The target is a Nudix hydrolase domain-containing protein from the bacterial candidate phyla. Its binding site is a largely hydrophobic stretch of strands, bordered by loops and helices that carry charged side chains.

Target sequence: MEQIKDIKDFYQVSLKVFLKNSRGEILILKAARGGSYEGFYDLPGGRVDFNEFETPLDKIIRRELKEEIGEVKFDLSLKPVALGRNENPNKQSPLGGLVRIFNIFFEATYKSGEIKISEEHLDFKWEKLKKENLNKLFKFAILEGAKMYLN

Starting binder: SLEPIPPDAELLQVWLKGIRIERLEGKRDPEGKSLYKSTLYFRVRYRLPNGEIRIADTAVIFDEPVLPDFPR

This is the structural model for those sequences.
């Protein structure tokens, strides 16, 4: 249909963080079973809420990380380091197909605090990322973001 | 009125104001995927080395094959 070509798309925005420790390792979170990321890893962070349009990015990122990994102290760089797109497997777009997610990646330096993952993830580990191991660790938007981060 | 942020400035707050995604016609990465130009529009509150605080609108451009073609 010609009218479908002129309709603007809808994206949910997601903010993801490469949280790096003093050994140069990145915190990665084992994805829950049954989802599209099963068997692979995620990064801390998540989608911007409807009511956060006017909220500074650092506040949004700190909210998301507190929810996902607990009371952790870190220094956040406010310069985006990578991008990645994927689909939301749980949300149908009113335009047909799945809602799209636009991921913006940031870097942070871990300072202190115990990692306490939420029920959304199975486990966590600190991993040194290398170009040759990214495909084993990540898929979809996280893989694309990690490739850009290491490039 | 977009401005570059001085590289030696300390970023204090950043707001995401908009995103523009443009497919670059006729361009492909080595895996055959379409290339995109993504422009992120920010409002930035920052501190200069002399202590002065400024606020400005700026853009960050990603010209690399960051985003794959959308699945059908």
């Amino acid at each position: 249909m010609e009218q479908i070509k002129d309709i603007k798309d809808f994206y949910q925005v997601s903010l993801k963080v490469f949280l790096k420790n003093s050994r140069g390792e990145i915190l990665i979170l084992k994805a829950a079973r049954g989802g599209s990321y099963e068997g692979f890893y995620d990064l801390p962070g998540g989608r911007v809420d409807f009511n956060e349009f006017e909220t500074p990015l650092d506040k949004i990122i700190r909210r998301e990380l507190k929810e996902e990994i607990g009371e952790v102290k870190f220094d956040l760089s406010l310069k985006p380091v990578a991008l990645g797109r994927n689909e939301n497997p749980n949300k149908q777009s009113p335009l047909g197909g799945l809602v799209r997610i636009f991921n913006i990646f940031f870097e942070a330096t871990y300072k202190s605090g115990e990692i306490k993952i939420s029920e959304e993830h199975l486990d966590f580990k600190w991993e040194k990322l290398k170009k040759e191991n990214l495909n084993k660790l990540f898929k979809f938007a996280i893989l694309e973001g990690a490739k850009m981060y290491l490039n | 009125s977009l401005e570059p942020i001085p590289p030696d400035a300390e970023l204090l707050q950043v707001w995401l104001k908009g995103i523009r995604i443009e497919r670059l016609e006729g361009k492909r990465d080595p895996e055959g995927k379409s290339l995109y130009k993504s422009t992120l529009y920010f409002r930035v509150r920052y501190r200069l080395p002399n202590g002065e605080i400024r606020i400005a609108d700026t853009a960050v451009i990603f010209d690399e094959p960051v985003l794959p073609d959308f699945p059908r």

All structures here are computed, and every effect on binding is a prediction from a modelled interface, not a measurement. Mutations are always in the binder, and each candidate is built from the running best and compared with it.

## Candidate 1

What does L11I/F70H/P71R do to the starting binder? It is predicted to bind about as well, so the start remains the running best. On the first strand, I11 keeps target L78 but lets go of K79. In the tail, H70 loses the phenylalanine's contact with target R85 and R100, and R71 finds no steady partner. These contacts appear dispensable.

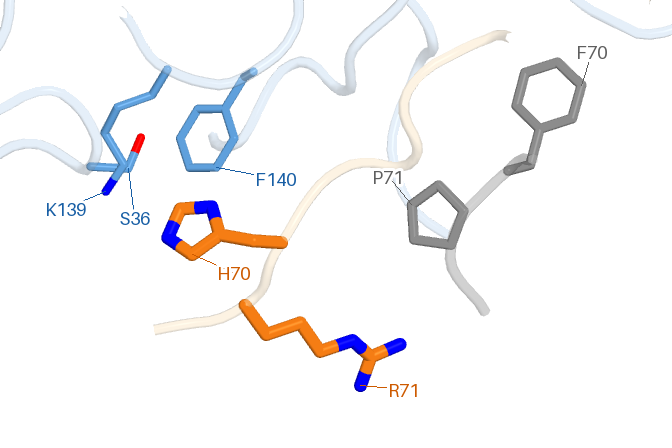
F70H/P71R near target S36, K139 and F140, with the old binder laid onto the new pose; old side chains are gray, new ones orange and target residues blue. These views use one predicted model apiece and draw its polar contacts as dashes; the discussion ignores those that don't recur across predictions.

## Candidate 2

How does W15Y/L16W/I19G fare? It is expected to hurt badly and is dropped. Y15 lacks the tryptophan's hydrogen bond to the target E54 backbone, and G19 has no side chain to cover target F102. W16 still reaches target L57 and I104, though with more bulk. Any of these first-strand changes could contribute.

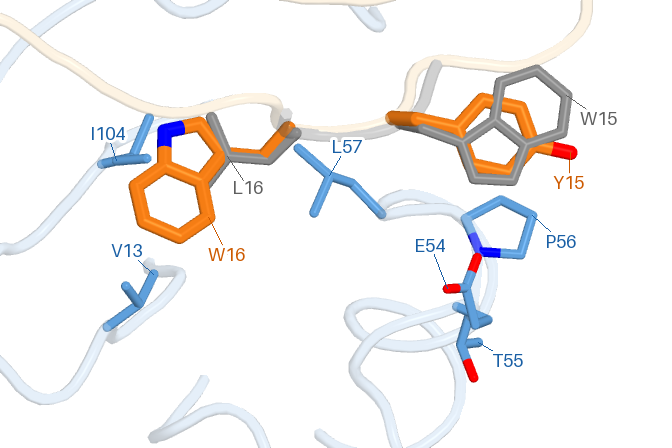
W15Y/L16W beside target V13, E54, P56, L57 and I104.

## Candidate 3

What about K17R/L40M? Predicted binding is essentially unchanged, and neither mutation is kept. R17 forms a salt bridge with target E54, while M40, on the second strand, trades target L83 for P80. Binder P68 loses its backbone hydrogen bond to target R85, so gains and losses may cancel.

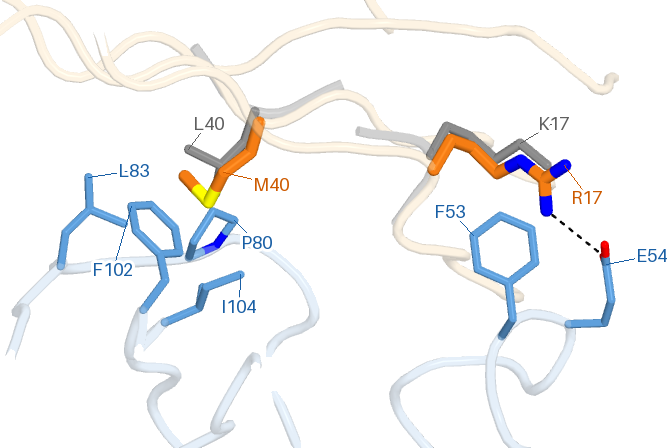
K17R/L40M with target E54, P80, L83, F102 and I104.

## Candidate 4

What follows from S38V/P68E? The pair is expected to help and becomes the running best. On the second strand, valine rests against target L83, which serine only grazed, a plausible hydrophobic gain. In the tail, E68 makes backbone hydrogen bonds to target R85 and E144, despite sharing the latter's charge. Binder Y36 also gains a hydrogen bond to R85. Neither mutation can be credited alone.

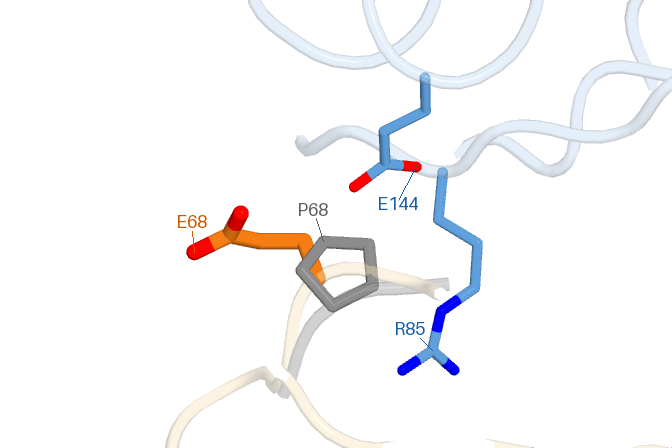
P68E beside target R85 and E144.

## Candidate 5

How does the tail respond to L67H/D69N? This candidate is predicted to bind worse and is set aside. H67 leaves target L83 and R85 for E144, and N69 hydrogen-bonds to E144 and the R85 backbone. These additions apparently cannot replace the leucine's packing and the lost bonds from binder Y36 and E68 to R85.

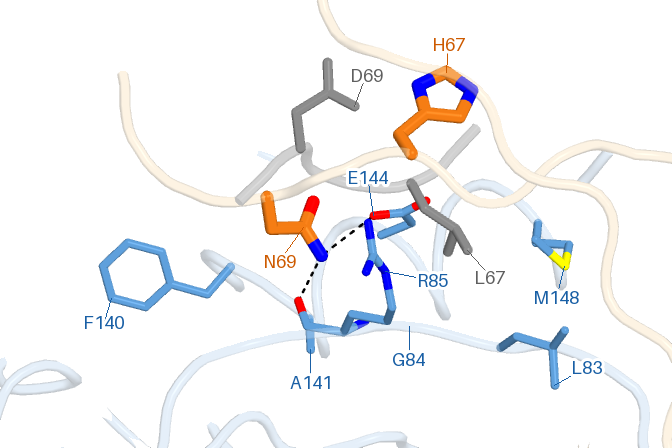
L67H/D69N near target L83, R85, F140 and E144.

## Candidate 6

And L67K/R72T? It is expected to hurt, so the running best stands. K67 loses target L83 and only brushes R85, where a positive charge seems a poor match. Binder Y36 and E68 again lose their bonds to R85. Position 72 has no steady contact before or after, making 67 the likelier cause.

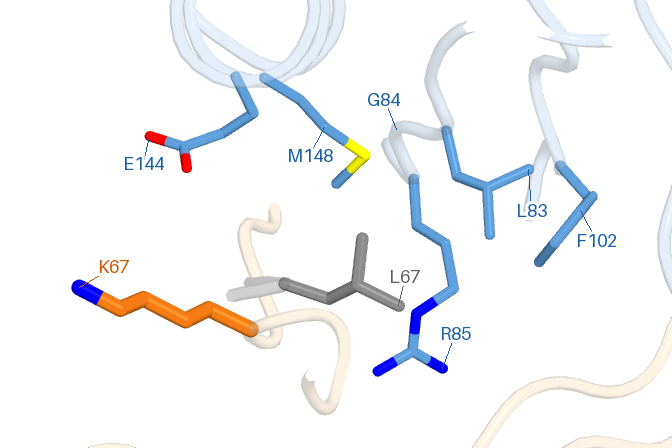
L67K near target L83, R85 and E144.

## Candidate 7

What happens with V14F/L40Y/P65S? It is predicted to bind far worse and is discarded. Binder V14 had a backbone hydrogen bond with target L57 and touched L78, L40 met target P80 and I104, and P65 met target M148. The aromatic rings may crowd the interface, but the new pose is too uncertain to tell.

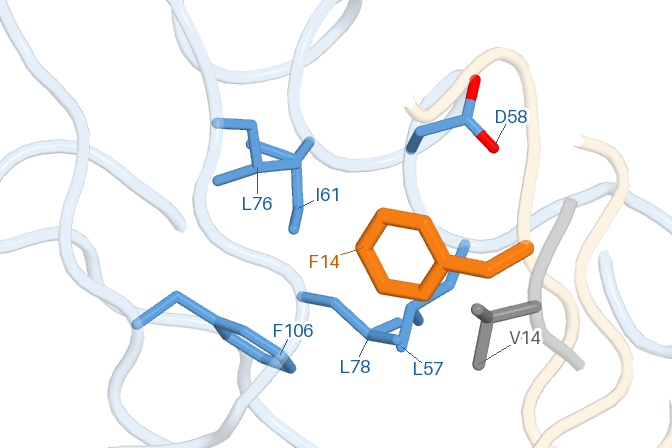
V14F with target L57, D58, L76 and L78.

## Candidate 8

Where does F62Y/L67D lead? Binding is predicted to worsen, and the pair is dropped. On the third strand, F62 spanned target P80 through L83, whereas tyrosine retains only L83, perhaps because its hydroxyl fits this nonpolar patch poorly. D67 also gives up target L83 and R85, so the cause may be shared.

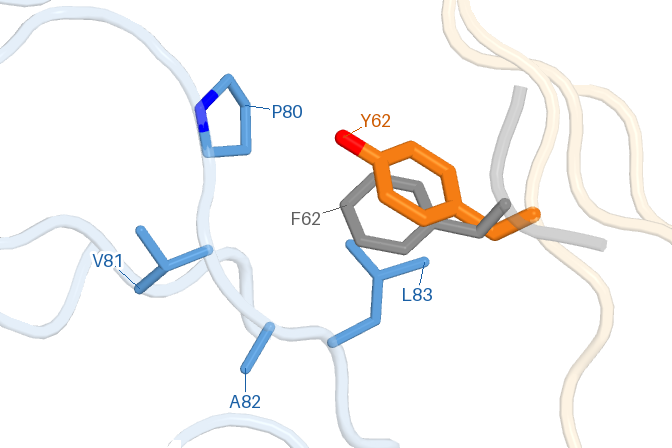
F62Y beside target P80, V81, A82 and L83.

## Candidate 9

What is the effect of F42W/F70S? It is expected to be neutral and is not carried forward. On the second strand, W42 keeps target P80 and exchanges L57 for F106. S70 loses contact with target R85, N86 and E87, again suggesting that the ring at 70 is optional.

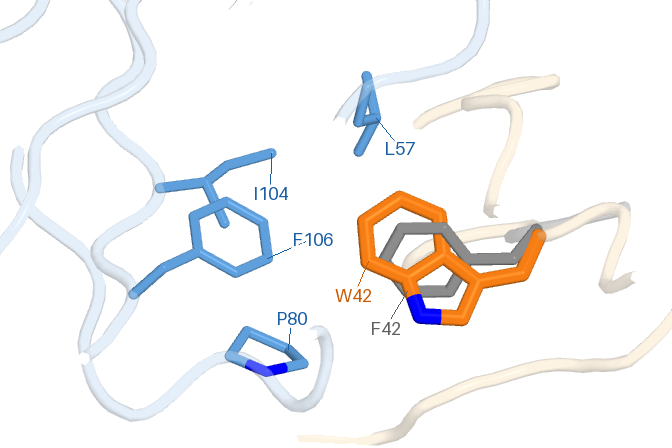
F42W among target L57, P80, I104 and F106.

## Candidate 10

How does I5V/K33R/F42M compare? It is predicted to bind better and takes over as the running best. Position 5 still makes no steady contact. Loop residue R33 preserves the lysine's salt bridge with target E144, though it sits near the positive K147. M42 keeps target P80 but loses L57. These contacts do not explain the gain.

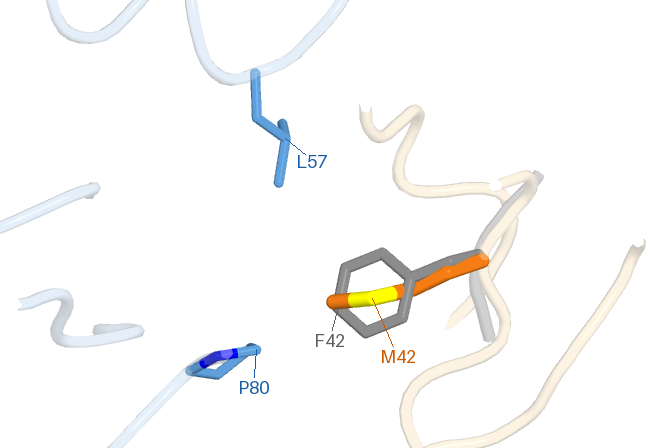
F42M near target L57 and P80.

## Candidate 11

What comes of L11M/F62E/P65M? It is expected to hurt severely and is rejected. M11 retains target L78 and K79, and M65 adds target L83 to its M148 contact. E62, however, abandons the whole target P80 to L83 patch and touches only M148. Replacing a ring with a charge there is the likeliest cause.

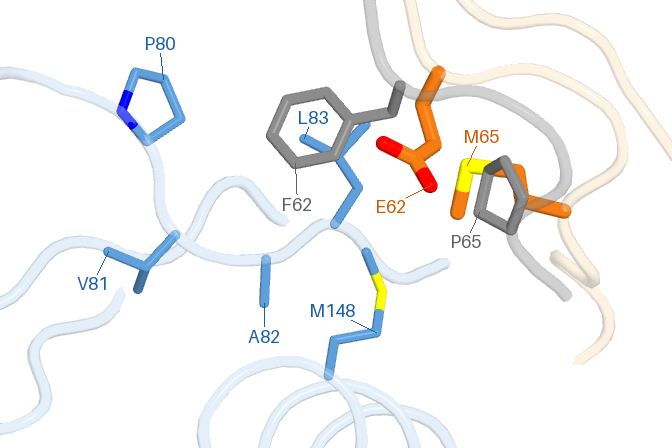
F62E/P65M with target P80, V81, A82, L83 and M148.

## Candidate 12

What does I19Y/L67N/E68Y bring? The candidate is predicted to bind worse and goes no further. Y19 keeps target F102 and adds Y11. Y68 takes over the leucine's place at target L83 and R85 but forfeits the glutamate's salt bridge to R85, while N67 just skims target E144. As with the earlier polar replacements at 67, binder Y36 loses its hydrogen bond to R85.

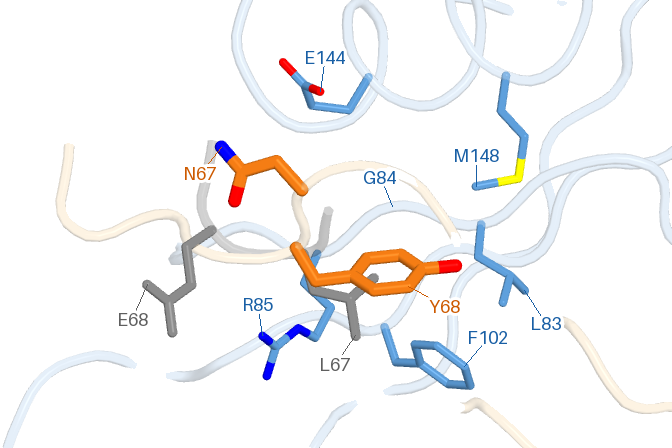
L67N/E68Y near target L83, G84, R85 and E144.

## Candidate 13

How about L40T/F70L? Predicted binding is much worse, and both are dropped. T40 no longer reaches target P80 and I104, and L70 loses target F140. Since other replacements at 70 were tolerated, the short, polar threonine probably matters more, leaving a gap in the hydrophobic center.

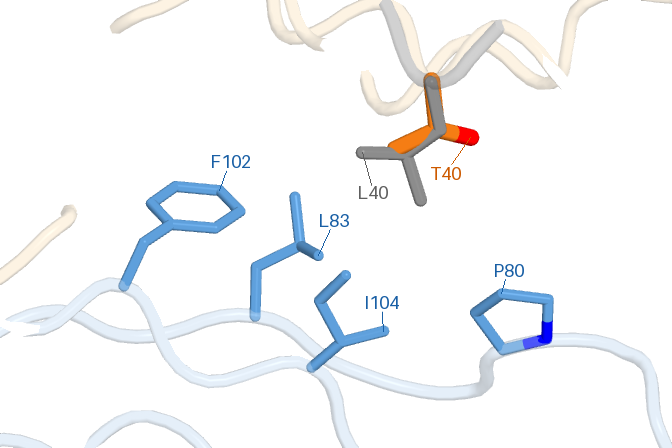
L40T with target P80, L83, F102 and I104.

## Candidate 14

What does L16D/K17M change? It is expected to hurt greatly, leaving the running best in place. Leucine nestled among target V13, L57 and I104, whereas aspartate hardly meets the first two and loses the last. M17 also gives up a salt bridge with target E54. A charge facing this oily patch is probably costly, although the two effects cannot be separated.

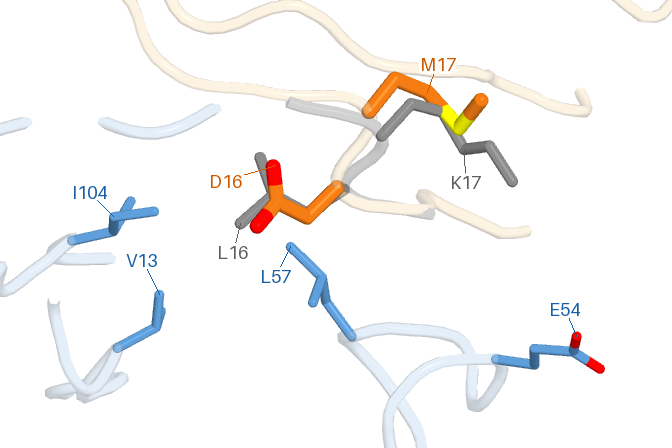
L16D/K17M beside target V13, E54, L57 and I104.

## Candidate 15

How does L11S/W15L perform? It is predicted to bind worse and is not kept. S11 loses target K79, as I11 did without evident harm. L15 touches target E54 but cannot donate the indole's hydrogen bond to its backbone, and it leaves P56 uncovered. That points toward the loss of tryptophan.

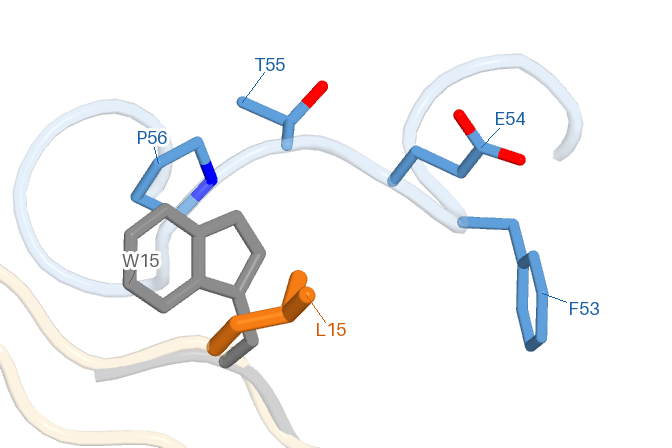
W15L near target E54, T55 and P56.

## Candidate 16

What results from Q13I/E68D? No real change in binding is expected, and the running best stays. On the first strand, I13 lies against target P56 as glutamine did. D68 preserves the salt bridge with target R85, suggesting that either acidic side chain can serve.

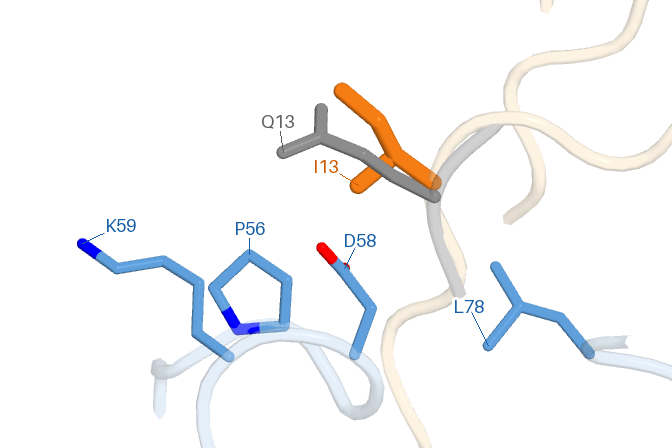
Q13I with target P56, D58, K59 and L78.

## Candidate 17

What about P65I/D69E? The pair is expected to help and becomes the running best. On the third strand, I65 keeps target M148 and adds L83. E69 leaves target F140 and E144, possibly easing repulsion between acids, and binder E68 regains its backbone hydrogen bond to target R85. M65 made similar contacts in a much poorer candidate, so the added packing alone guarantees nothing.

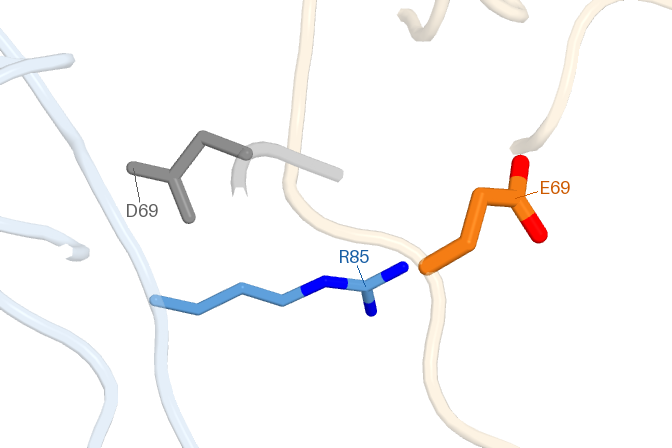
D69E near target R85, with the old binder laid onto the new pose.

## Candidate 18

What does L11F/Q13K do? It is predicted to bind about the same and is not adopted. F11 keeps target L78 and K79, K13 adds a salt bridge with target D58, and binder P7 and A9 gain backbone hydrogen bonds to K79. These peripheral bonds may be too exposed to water to pay off.

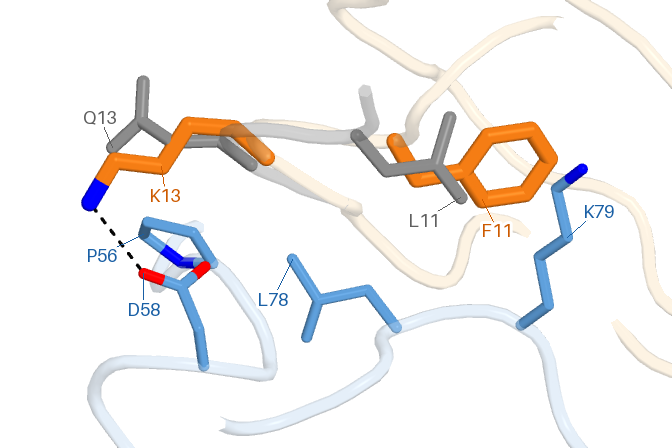
L11F/Q13K beside target P56, D58, L78 and K79.

## The resulting binder

Candidate 17 is the overall best, carrying I5V/K33R/S38V/F42M/P65I/P68E/D69E. It is predicted to bind far better than the start, with a confidently modelled interface.

Final binder: SLEPVPPDAELLQVWLKGIRIERLEGKRDPEGRSLYKVTLYMRVRYRLPNGEIRIADTAVIFDEIVLEEFPR

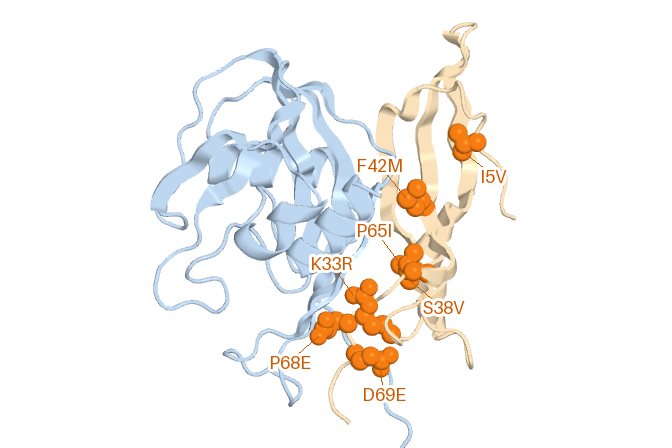
The final complex, with the target pale blue, the binder pale orange and side chains that differ from the start as orange spheres.

## What this target wants

The predictions favor a hydrophobic center, although mutations made together leave individual roles inferred. Binder L16 covers target V13, L57 and I104, a leucine or methionine at 40 reaches target P80 and I104, and F62 spans target P80 to L83. Aliphatic V38 and I65 add cover on target L83, while I19 and I21 meet target F102.

At one edge, the models favor keeping binder V14 paired with the target L57 backbone and W15 bonded to the target E54 backbone. At the other, they favor binder L67, an acid at 68 and the Y36 hydrogen bond around target R85, with a basic residue at 33 facing target E144.

Binder positions 11, 13, 42 and 70 appear more forgiving, and extra peripheral salt bridges bring no clear predicted benefit. The predictions argue against charges at 16 or 62, polar residues at 40 or 67, and replacing W15.